Mutating a minibinder against a replication region DNA-binding N-terminal domain

A phenylalanine in a short helix near the target's N-terminus is the most distinctive residue of this site, which also takes in a glutamine-containing polar stretch and one face of a long C-terminal helix. The target is the replication region DNA-binding N-term protein from Alphaproteobacteria, or possibly one domain of it.

Target sequence: MMAQKSFLEVSEENHAKLVEFVERLRAAGLKLPGRLGKVNKTAVARACGFAREVFQQNSRFARTLEEAVADLGIDVPQAEEPEPRDSGDKSRIMRLEQQLAAARSENHELRRRLRRYEAIVDHVASSGRRVIP

Starting binder, 83 residues in four helices: SSEKLEEAIKELEKMVKDPDVFEDYRKLLRQMIDVLKEAEELGVDAEEMYEIINIIMKLQLSKKKTQKYIDAMKKIIEEYKNN

In silico complex, binder last:
């Protein structure tokens, strides 16, 4: 078991990623991704590398996003991200694919561990407290 | 270890005090703290519950799924106290 970042460190990292994403859009003169006349929180979360649920956990994320909407506006979306124009696209894609594969593998392991825990608890509930050999 | 468990409790307590945390999520955090403290006091599965909470936080599970796992931990504690 490898050392894990603290809960507060992860929260600060996620918020910094949101701020950085907004600043990249601002520097590029781009608007926030939109859906149905509202900011697309799922697209923003995905771009920042955290779950959409984070916007429902701590109001500072919603506040940062609302300020960004006021500053940048909302795009009726045709592009979720500008396409890179330089010759480095294949290398960048490969790095992203490797990072995605690693994240998916870790996610699968974590979810497998949760399913095991669920099975233990469900067995206890259905058997009335005991495992019978 | 107990050191990591106590540090996790302290981190959760800091999050509970954060005025920006939504109240429905704050209630889940309080329940996490309560189950960890009770499990530690009783000597029942405290390290495993800590690891499950770490996974919940890492995966950023929905409030509904988070409540499901908290309820599961409470059931284990209640089974220990009653058996």
């Amino acid at each position: 078991m490898m050392a894990q970042k603290s809960f507060l460190e992860v929260s600060e990292e996620n918020h910094a990623k949101l701020v950085e994403f907004v600043e990249r859009l601002r520097a590029a003169g781009l608007k926030l991704p939109g859906r149905l006349g509202k900011v697309n929180k799922t697209a923003v979360a995905r771009a920042c590398g955290f779950a959409r649920e984070v916007f429902q956990q701590n109001s500072r994320f919603a506040r940062t996003l609302e300020e960004a909407v006021a500053d940048l506006g909302i795009d009726v979306p045709q592009a979720e991200e500008p396409e890179p124009r330089d010759s480095g696209d294949k290398s960048r894609i490969m790095r992203l694919e490797q990072q995605l594969a690693a994240a998916r593998s870790e996610n699968h392991e974590l979810r497998r561990r949760l399913r095991r825990y669920e099975a233990i608890v469900d067995h206890v509930a259905s058997s009335g407290r005991r495992v019978i050999p | 270890s107990s050191e990591k468990l106590e540090e996790a409790i302290k981190e959760l307590e800091k999050m509970v005090k954060d005025p920006d945390v939504f109240e429905d999520y704050r209630k889940l955090l309080r329940q996490m703290i309560d189950v960890l403290k009770e499990a530690e006091e009783l000597g029942v599965d405290a390290e495993e519950m800590y690891e499950i909470i770490n996974i919940i936080m890492k995966l950023q599970l929905s409030k509904k799924k988070t409540q499901k796992y908290i309820d599961a931990m409470k059931k284990i504690i209640e089974e220990y106290k009653n058996n």

All structures and binding outcomes here are computational estimates, and none has been measured. Each candidate mutates the incumbent, meaning the best design so far, and is compared with it.

Candidate 1. L12Y: predicted binding deteriorates sharply versus the incumbent. Leu12, in the binder's first helix, rests against target Phe7. With tyrosine there, the complex cannot be modelled with confidence. A bulky ring may not fit where the leucine does, and the mutation is dropped.

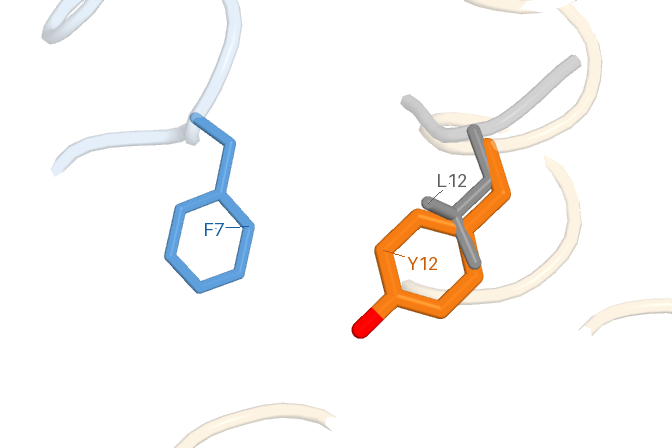
L12Y beside target Phe7, with the old side chain gray, the new one orange and target residues blue. Each close-up shows one of several predicted models, with close polar atoms joined by dashes; the description keeps to bonds found in a majority of the models.

Candidate 2. The F22K variant is predicted to lose affinity for the target. Phe22, in the loop after the binder's first helix, lies across target Gln56, Gln57, Asn58 and Ser59, and makes a backbone-to-backbone hydrogen bond with Gln57. The lysine variant has no reliable placement on the target. A flexible, charged chain probably covers this stretch less well than a flat ring, so Phe22 stays.

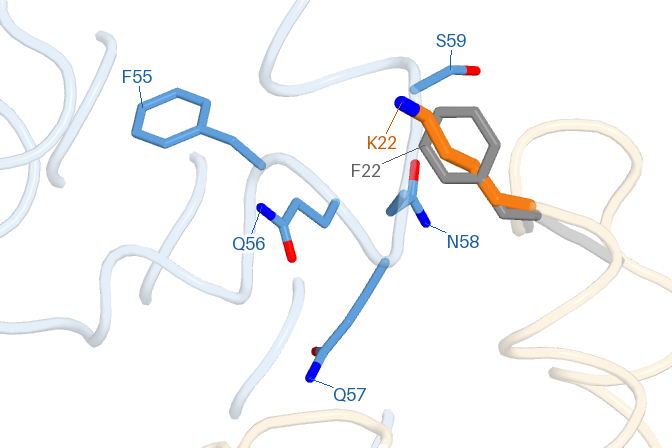
F22K with target residues Phe55 through Ser59.

Candidate 3. As a result of N54I, computed affinity decreases. Asn54, in the binder's third helix, touches target Phe7, and isoleucine does too. A hydrophobic side chain might seem the better partner for that ring, and the contacts do not explain the loss. Asn54 is retained.

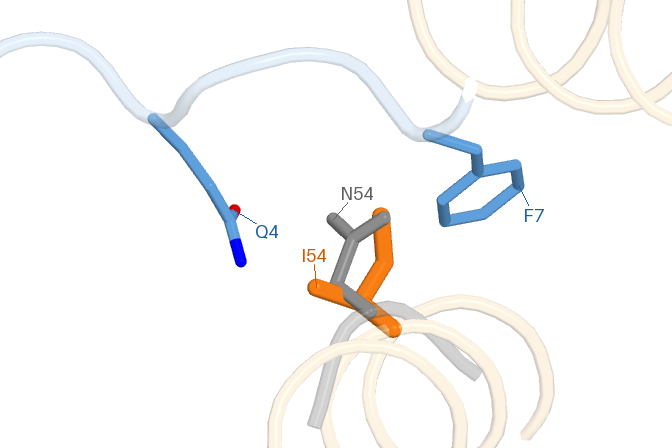
N54I with target Gln4 and Phe7.

Candidate 4. N83S is expected to leave the strength of the complex about unchanged. This is the binder's last residue, and neither asparagine nor serine holds a lasting contact with the target. The incumbent stands.

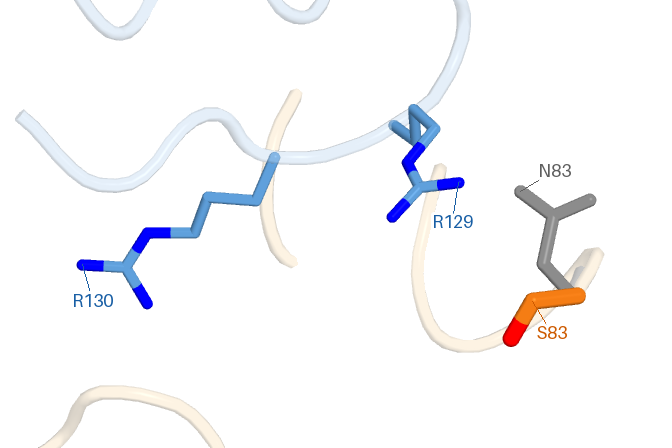
N83S with target Arg129 and Arg130.

Candidate 5. Following I52M, predicted affinity stays near the incumbent's. Ile52, in the binder's third helix, meets Leu114 and Tyr117 on the target's long helix, while methionine reaches only Tyr117. Binder Tyr69 also loses its contact with Tyr117 and its packing and hydrogen bond with target Glu118. This patch seems to tolerate some rearrangement, but the mutation is not kept.

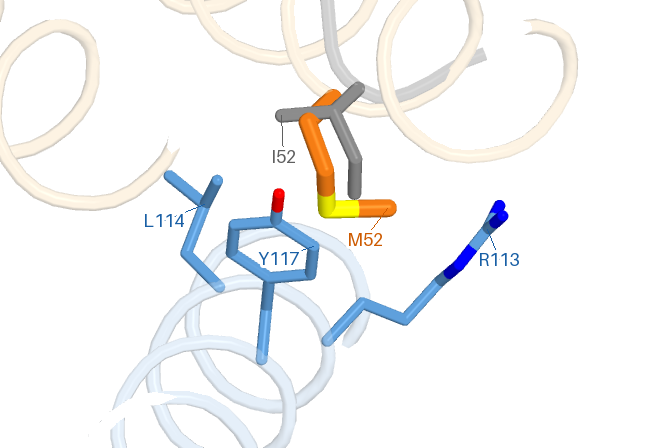
I52M with target Arg113, Leu114 and Tyr117.

Candidate 6. F22K with Y69F: modelled binding deteriorates versus the incumbent. Binder Lys22 keeps the backbone bond to target Gln57 but loses contact with Asn58, as does binder Asp18. In the binder's fourth helix, Phe69 still touches target Leu114 and Glu118, but leaves Tyr117 and has no hydroxyl to bond with Glu118. A new salt bridge from binder Asp45 to target Arg130 does not offset the losses. F22K is unfavorable alone and could account for the result; neither mutation is kept.

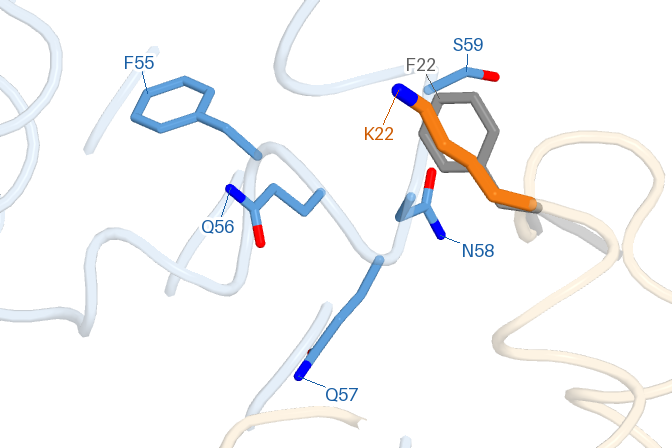
F22K, one mutation of this pair, with target Phe55 through Ser59.

Candidate 7. The Q60G variant is expected to lose affinity. Gln60, in the loop after the binder's third helix, hydrogen-bonds to the backbone of target Ala51 and lies against Ala51 and Val54. Glycine only grazes this area, although binder Tyr50 and Ile53 gain contact with target Phe7. Removing the side chain gives up both the bond and the packing, which likely explains the decline. Gln60 stays.

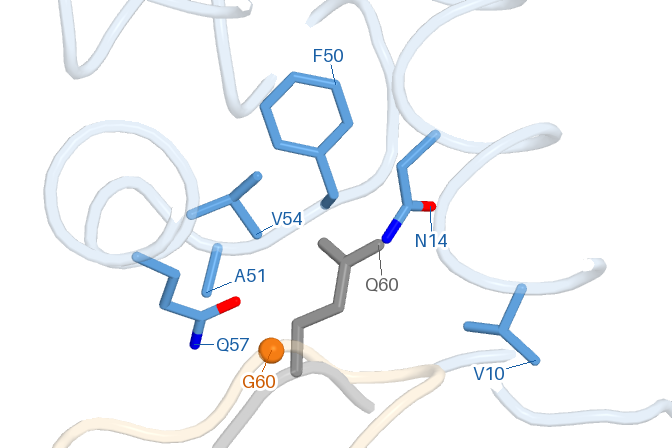
Q60G with target Phe50, Ala51, Val54 and Gln57.

Candidate 8. As a result of D20Y, predicted affinity falls steeply. Asp20, in the binder's first loop, hydrogen-bonds through its backbone to target Ser59 and forms a salt bridge with Arg63. No dependable pose emerges with tyrosine. The lost charge and added bulk may both unsettle a loop facing target arginines, and the mutation is discarded.

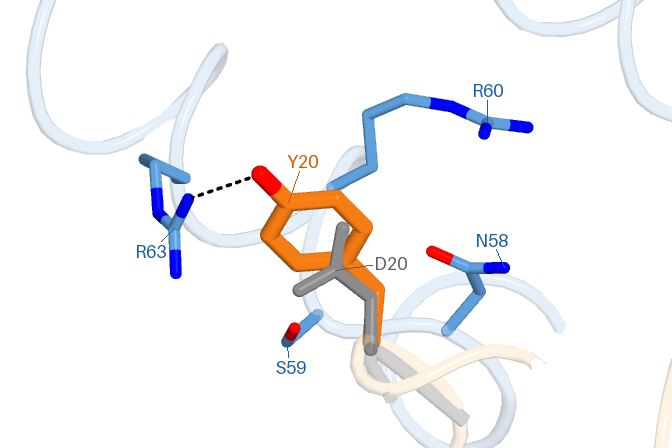
D20Y with target Asn58, Ser59, Arg60 and Arg63.

Candidate 9. Q60L is expected to weaken the complex. Binder Leu60 preserves the loop's packing on target Ala51 and Val54 but cannot make glutamine's hydrogen bond. Elsewhere, binder Asp45 pairs with target Arg130 and the backbone of binder Leu61 bonds to target Gln57, while binder Asp18 releases Asn58. Glycine and leucine both lack the amide that binds the Ala51 backbone, suggesting that this bond matters. Gln60 is retained.

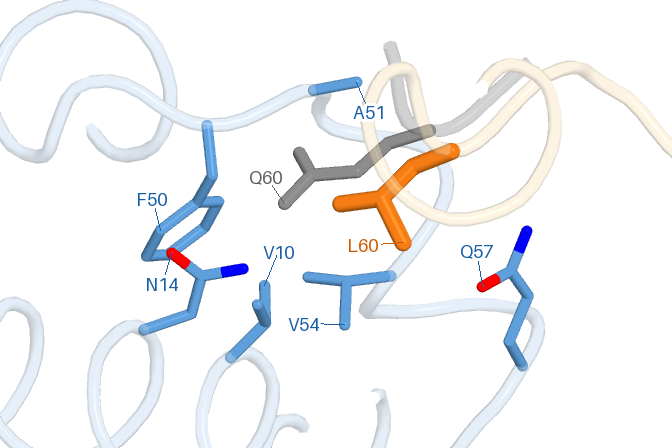
Q60L with target Phe50, Ala51, Val54 and Gln57.

Candidate 10. With L61F, computed affinity is roughly maintained. Leu61, in the same binder loop, only brushes the target, whereas phenylalanine settles against target Leu114. However, binder Ile55 leaves target Arg113, and binder Lys58 parts from Glu106 and Leu110. The gain and losses may cancel, and the incumbent stands.

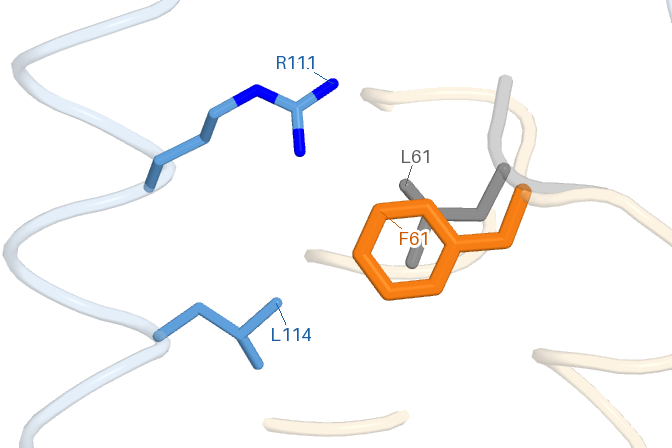
L61F with target Arg111 and Leu114.

Candidate 11. F22Y with Y80K: predicted binding improves over the incumbent. Binder Tyr22 reproduces the phenylalanine's packing across target Gln56 to Ser59 and its backbone bond to Gln57. Position 80, in the binder's fourth helix, has no persistent target contact as tyrosine or lysine. Some contacts on the target's long helix lapse, including binder Ile52 with Leu114 and binder Lys58 with Glu106. A ring with a hydroxyl may suit the polar stretch, but the contacts do not explain the gain, and neither mutation is tested alone. Both are carried forward.

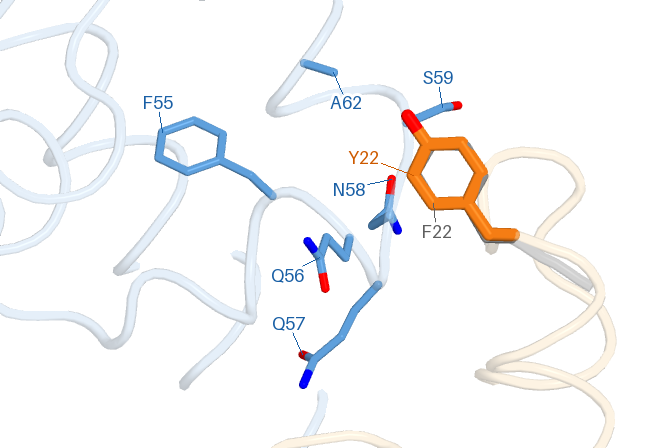
F22Y with target Phe55 through Ser59 and Ala62.

Candidate 12. The M57I and E79K variant is predicted to lose much of its affinity. In the binder's third helix, Ile57 touches target Phe7 as methionine does. In the fourth, Glu79 skims target Val124, Ala125 and Gly128, while lysine hydrogen-bonds to the Val124 backbone. Contacts are also gained elsewhere, so they offer no explanation. A branched side chain might fit Phe7 poorly, or lysine might be repelled by nearby target arginines, but the effects cannot be separated. Both mutations are dropped.

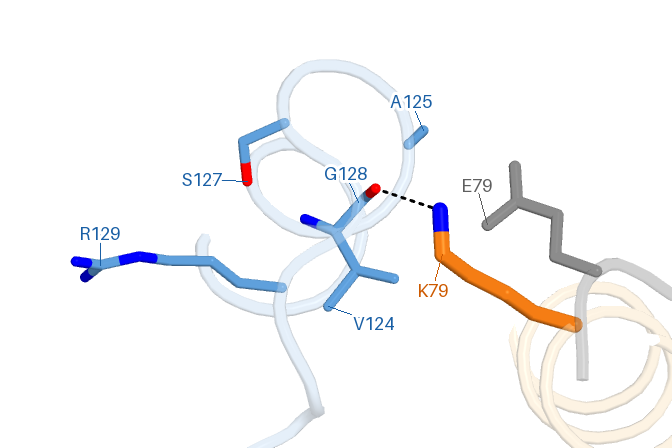
E79K with target Val124, Ala125, Gly128 and Arg129.

Candidate 13. As a result of I55V and E79V together, modelled affinity holds about level. In the binder's third helix, Ile55 contacts target Arg113 and Leu114; valine keeps Leu114 and trades Arg113 for Leu110. Binder Val79 gives up the glutamate's faint contacts, and binder Tyr50 gains a hydrogen bond to target Gln4. A smaller aliphatic residue appears acceptable against these leucines, at least in this pairing. Neither mutation is kept.

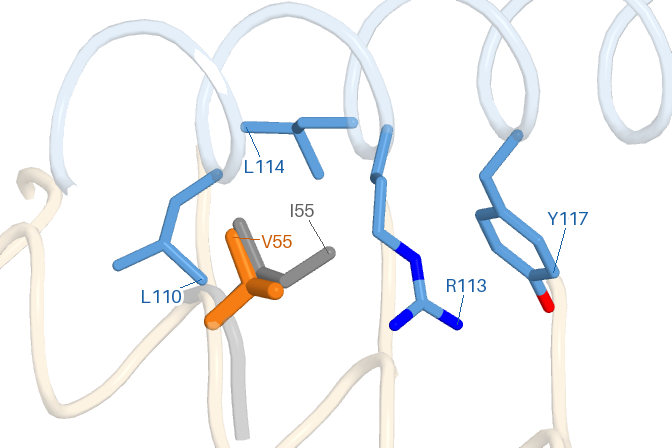
I55V with target Leu110, Arg113, Leu114 and Tyr117.

Candidate 14. L12F with K58L is expected to weaken the complex greatly. In the incumbent, binder Leu12 lies on target Phe7, and Lys58, in the binder's third helix, hardly reaches target Leu110. The variant cannot be placed confidently. The resemblance to L12Y suggests that a ring at position 12 is poorly tolerated, although K58L may contribute. Both are discarded.

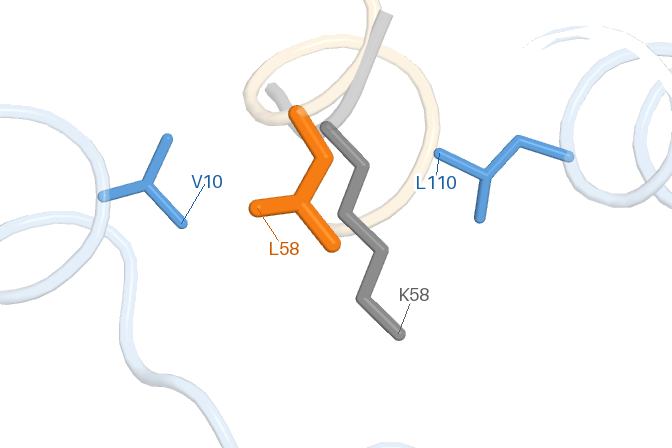
K58L with target Val10 and Leu110.

Candidate 15. Following E11H, predicted affinity drops far below the incumbent's. Glu11, in the binder's first helix, touches target Ser6 and Leu8, hydrogen-bonding to Ser6 and the Leu8 backbone. Histidine retains only the packing on Leu8. Backbone amides at the start of a helix often favor a carboxylate partner, and histidine is probably a poor substitute. Glu11 stays.

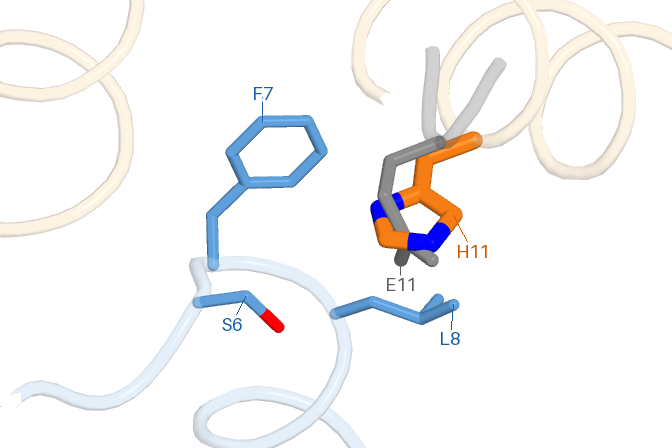
E11H with target Ser6, Phe7 and Leu8.

Candidate 16. E11D: computed binding improves over the incumbent. Binder Asp11 lies against target Ser6 and Phe7, giving up the Ser6 hydrogen bond but bonding to the backbones of Phe7 and Leu8. Binder Met15 now reaches Phe7, and binder Asp18 and Asp20 form salt bridges with target Arg60. The shorter acid may cap the target's helix while letting the binder sit closer. E11D is carried forward.

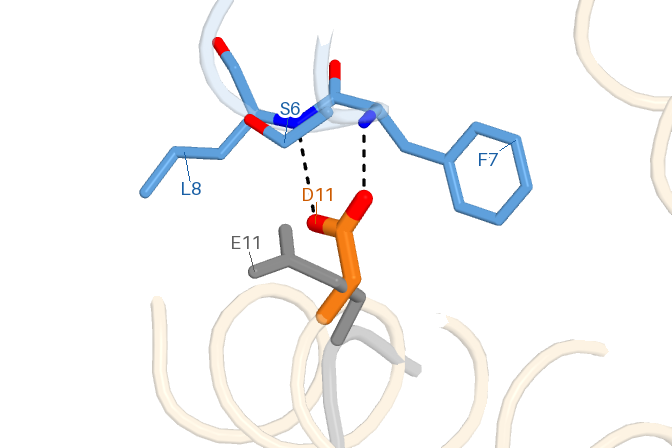
E11D with target Ser6, Phe7 and Leu8.

Candidate 17. The E48G variant is predicted to keep roughly the incumbent's affinity. Glu48, in the binder's third helix, rests on target Tyr117, and glycine loses that contact. Binder Ile76 picks up Tyr117 and binder Ile52 regains Leu114, which may compensate. The mutation is not adopted.

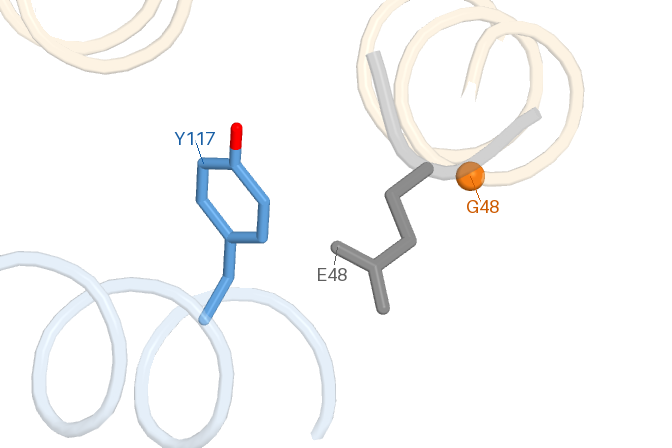
E48G beside target Tyr117.

Candidate 18. As a result of Y69F, predicted affinity increases. Tyr69, in the binder's fourth helix, contacts target Leu114 and Glu118 and hydrogen-bonds to Glu118, whereas phenylalanine only skims Tyr117 and Val121. Elsewhere, binder Ala8 and Ile53 gain contact with target Phe7 and binder Lys58 bonds to Gln4, while binder Asp11 loses its bonds to the target backbone. The benefit may come from the binder resettling around Phe7, rather than from the new ring's own contacts. The decline in candidate 6 thus probably reflects F22K, although the background differs. Y69F is carried forward.

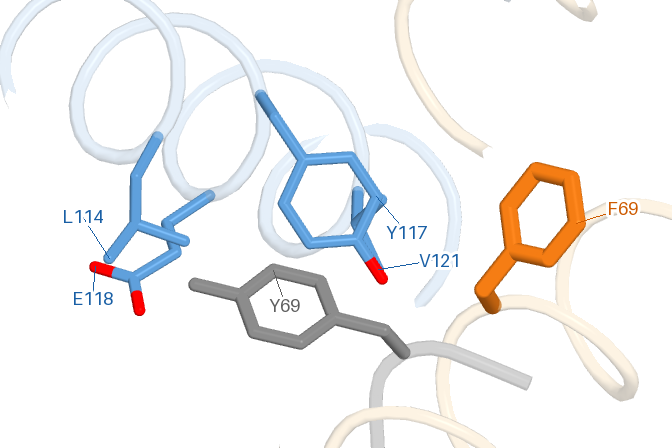
Y69F with target Leu114, Tyr117, Glu118 and Val121.

The best design overall carries E11D, F22Y, Y69F and Y80K. Its interface is modelled with confidence, and it is predicted to bind far better than the starting binder.

Final sequence: SSEKLEEAIKDLEKMVKDPDVYEDYRKLLRQMIDVLKEAEELGVDAEEMYEIINIIMKLQLSKKKTQKFIDAMKKIIEEKKNN

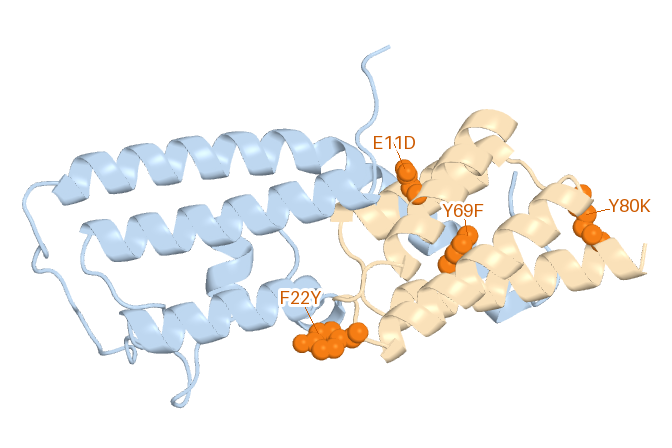
The whole final complex, with the target pale blue, the binder pale orange and side chains that differ from the start as orange spheres.

The predictions favor a binder that surrounds target Phe7 with mostly aliphatic side chains, here Ala8, Leu12, Met15, Ile53 and Met57. Beside them, binder position 11 does best with an acid, aspartate ahead of glutamate, although its hydrogen bonds do not persist in the final model. Histidine at 11, aromatic rings at 12 and isoleucine at 54 are best avoided.

Along the target's polar stretch, the models favor an aromatic ring rather than lysine at binder position 22, with the backbone bonded to Gln57. They also favor aspartate rather than tyrosine at 20, facing target Arg60 and Arg63. Binder position 60 prefers glutamine, which bonds to the target's Ala51 backbone as glycine and leucine cannot.

The target's long helix appears more forgiving. Hydrophobic residues at binder positions 52, 55 and 61 cover Leu114 and Tyr117 and tolerate modest changes in size, while phenylalanine is favored at 69 in the final background. Additional contacts alone do not ensure better predicted binding, as the strongly disfavored pairing of M57I with E79K shows.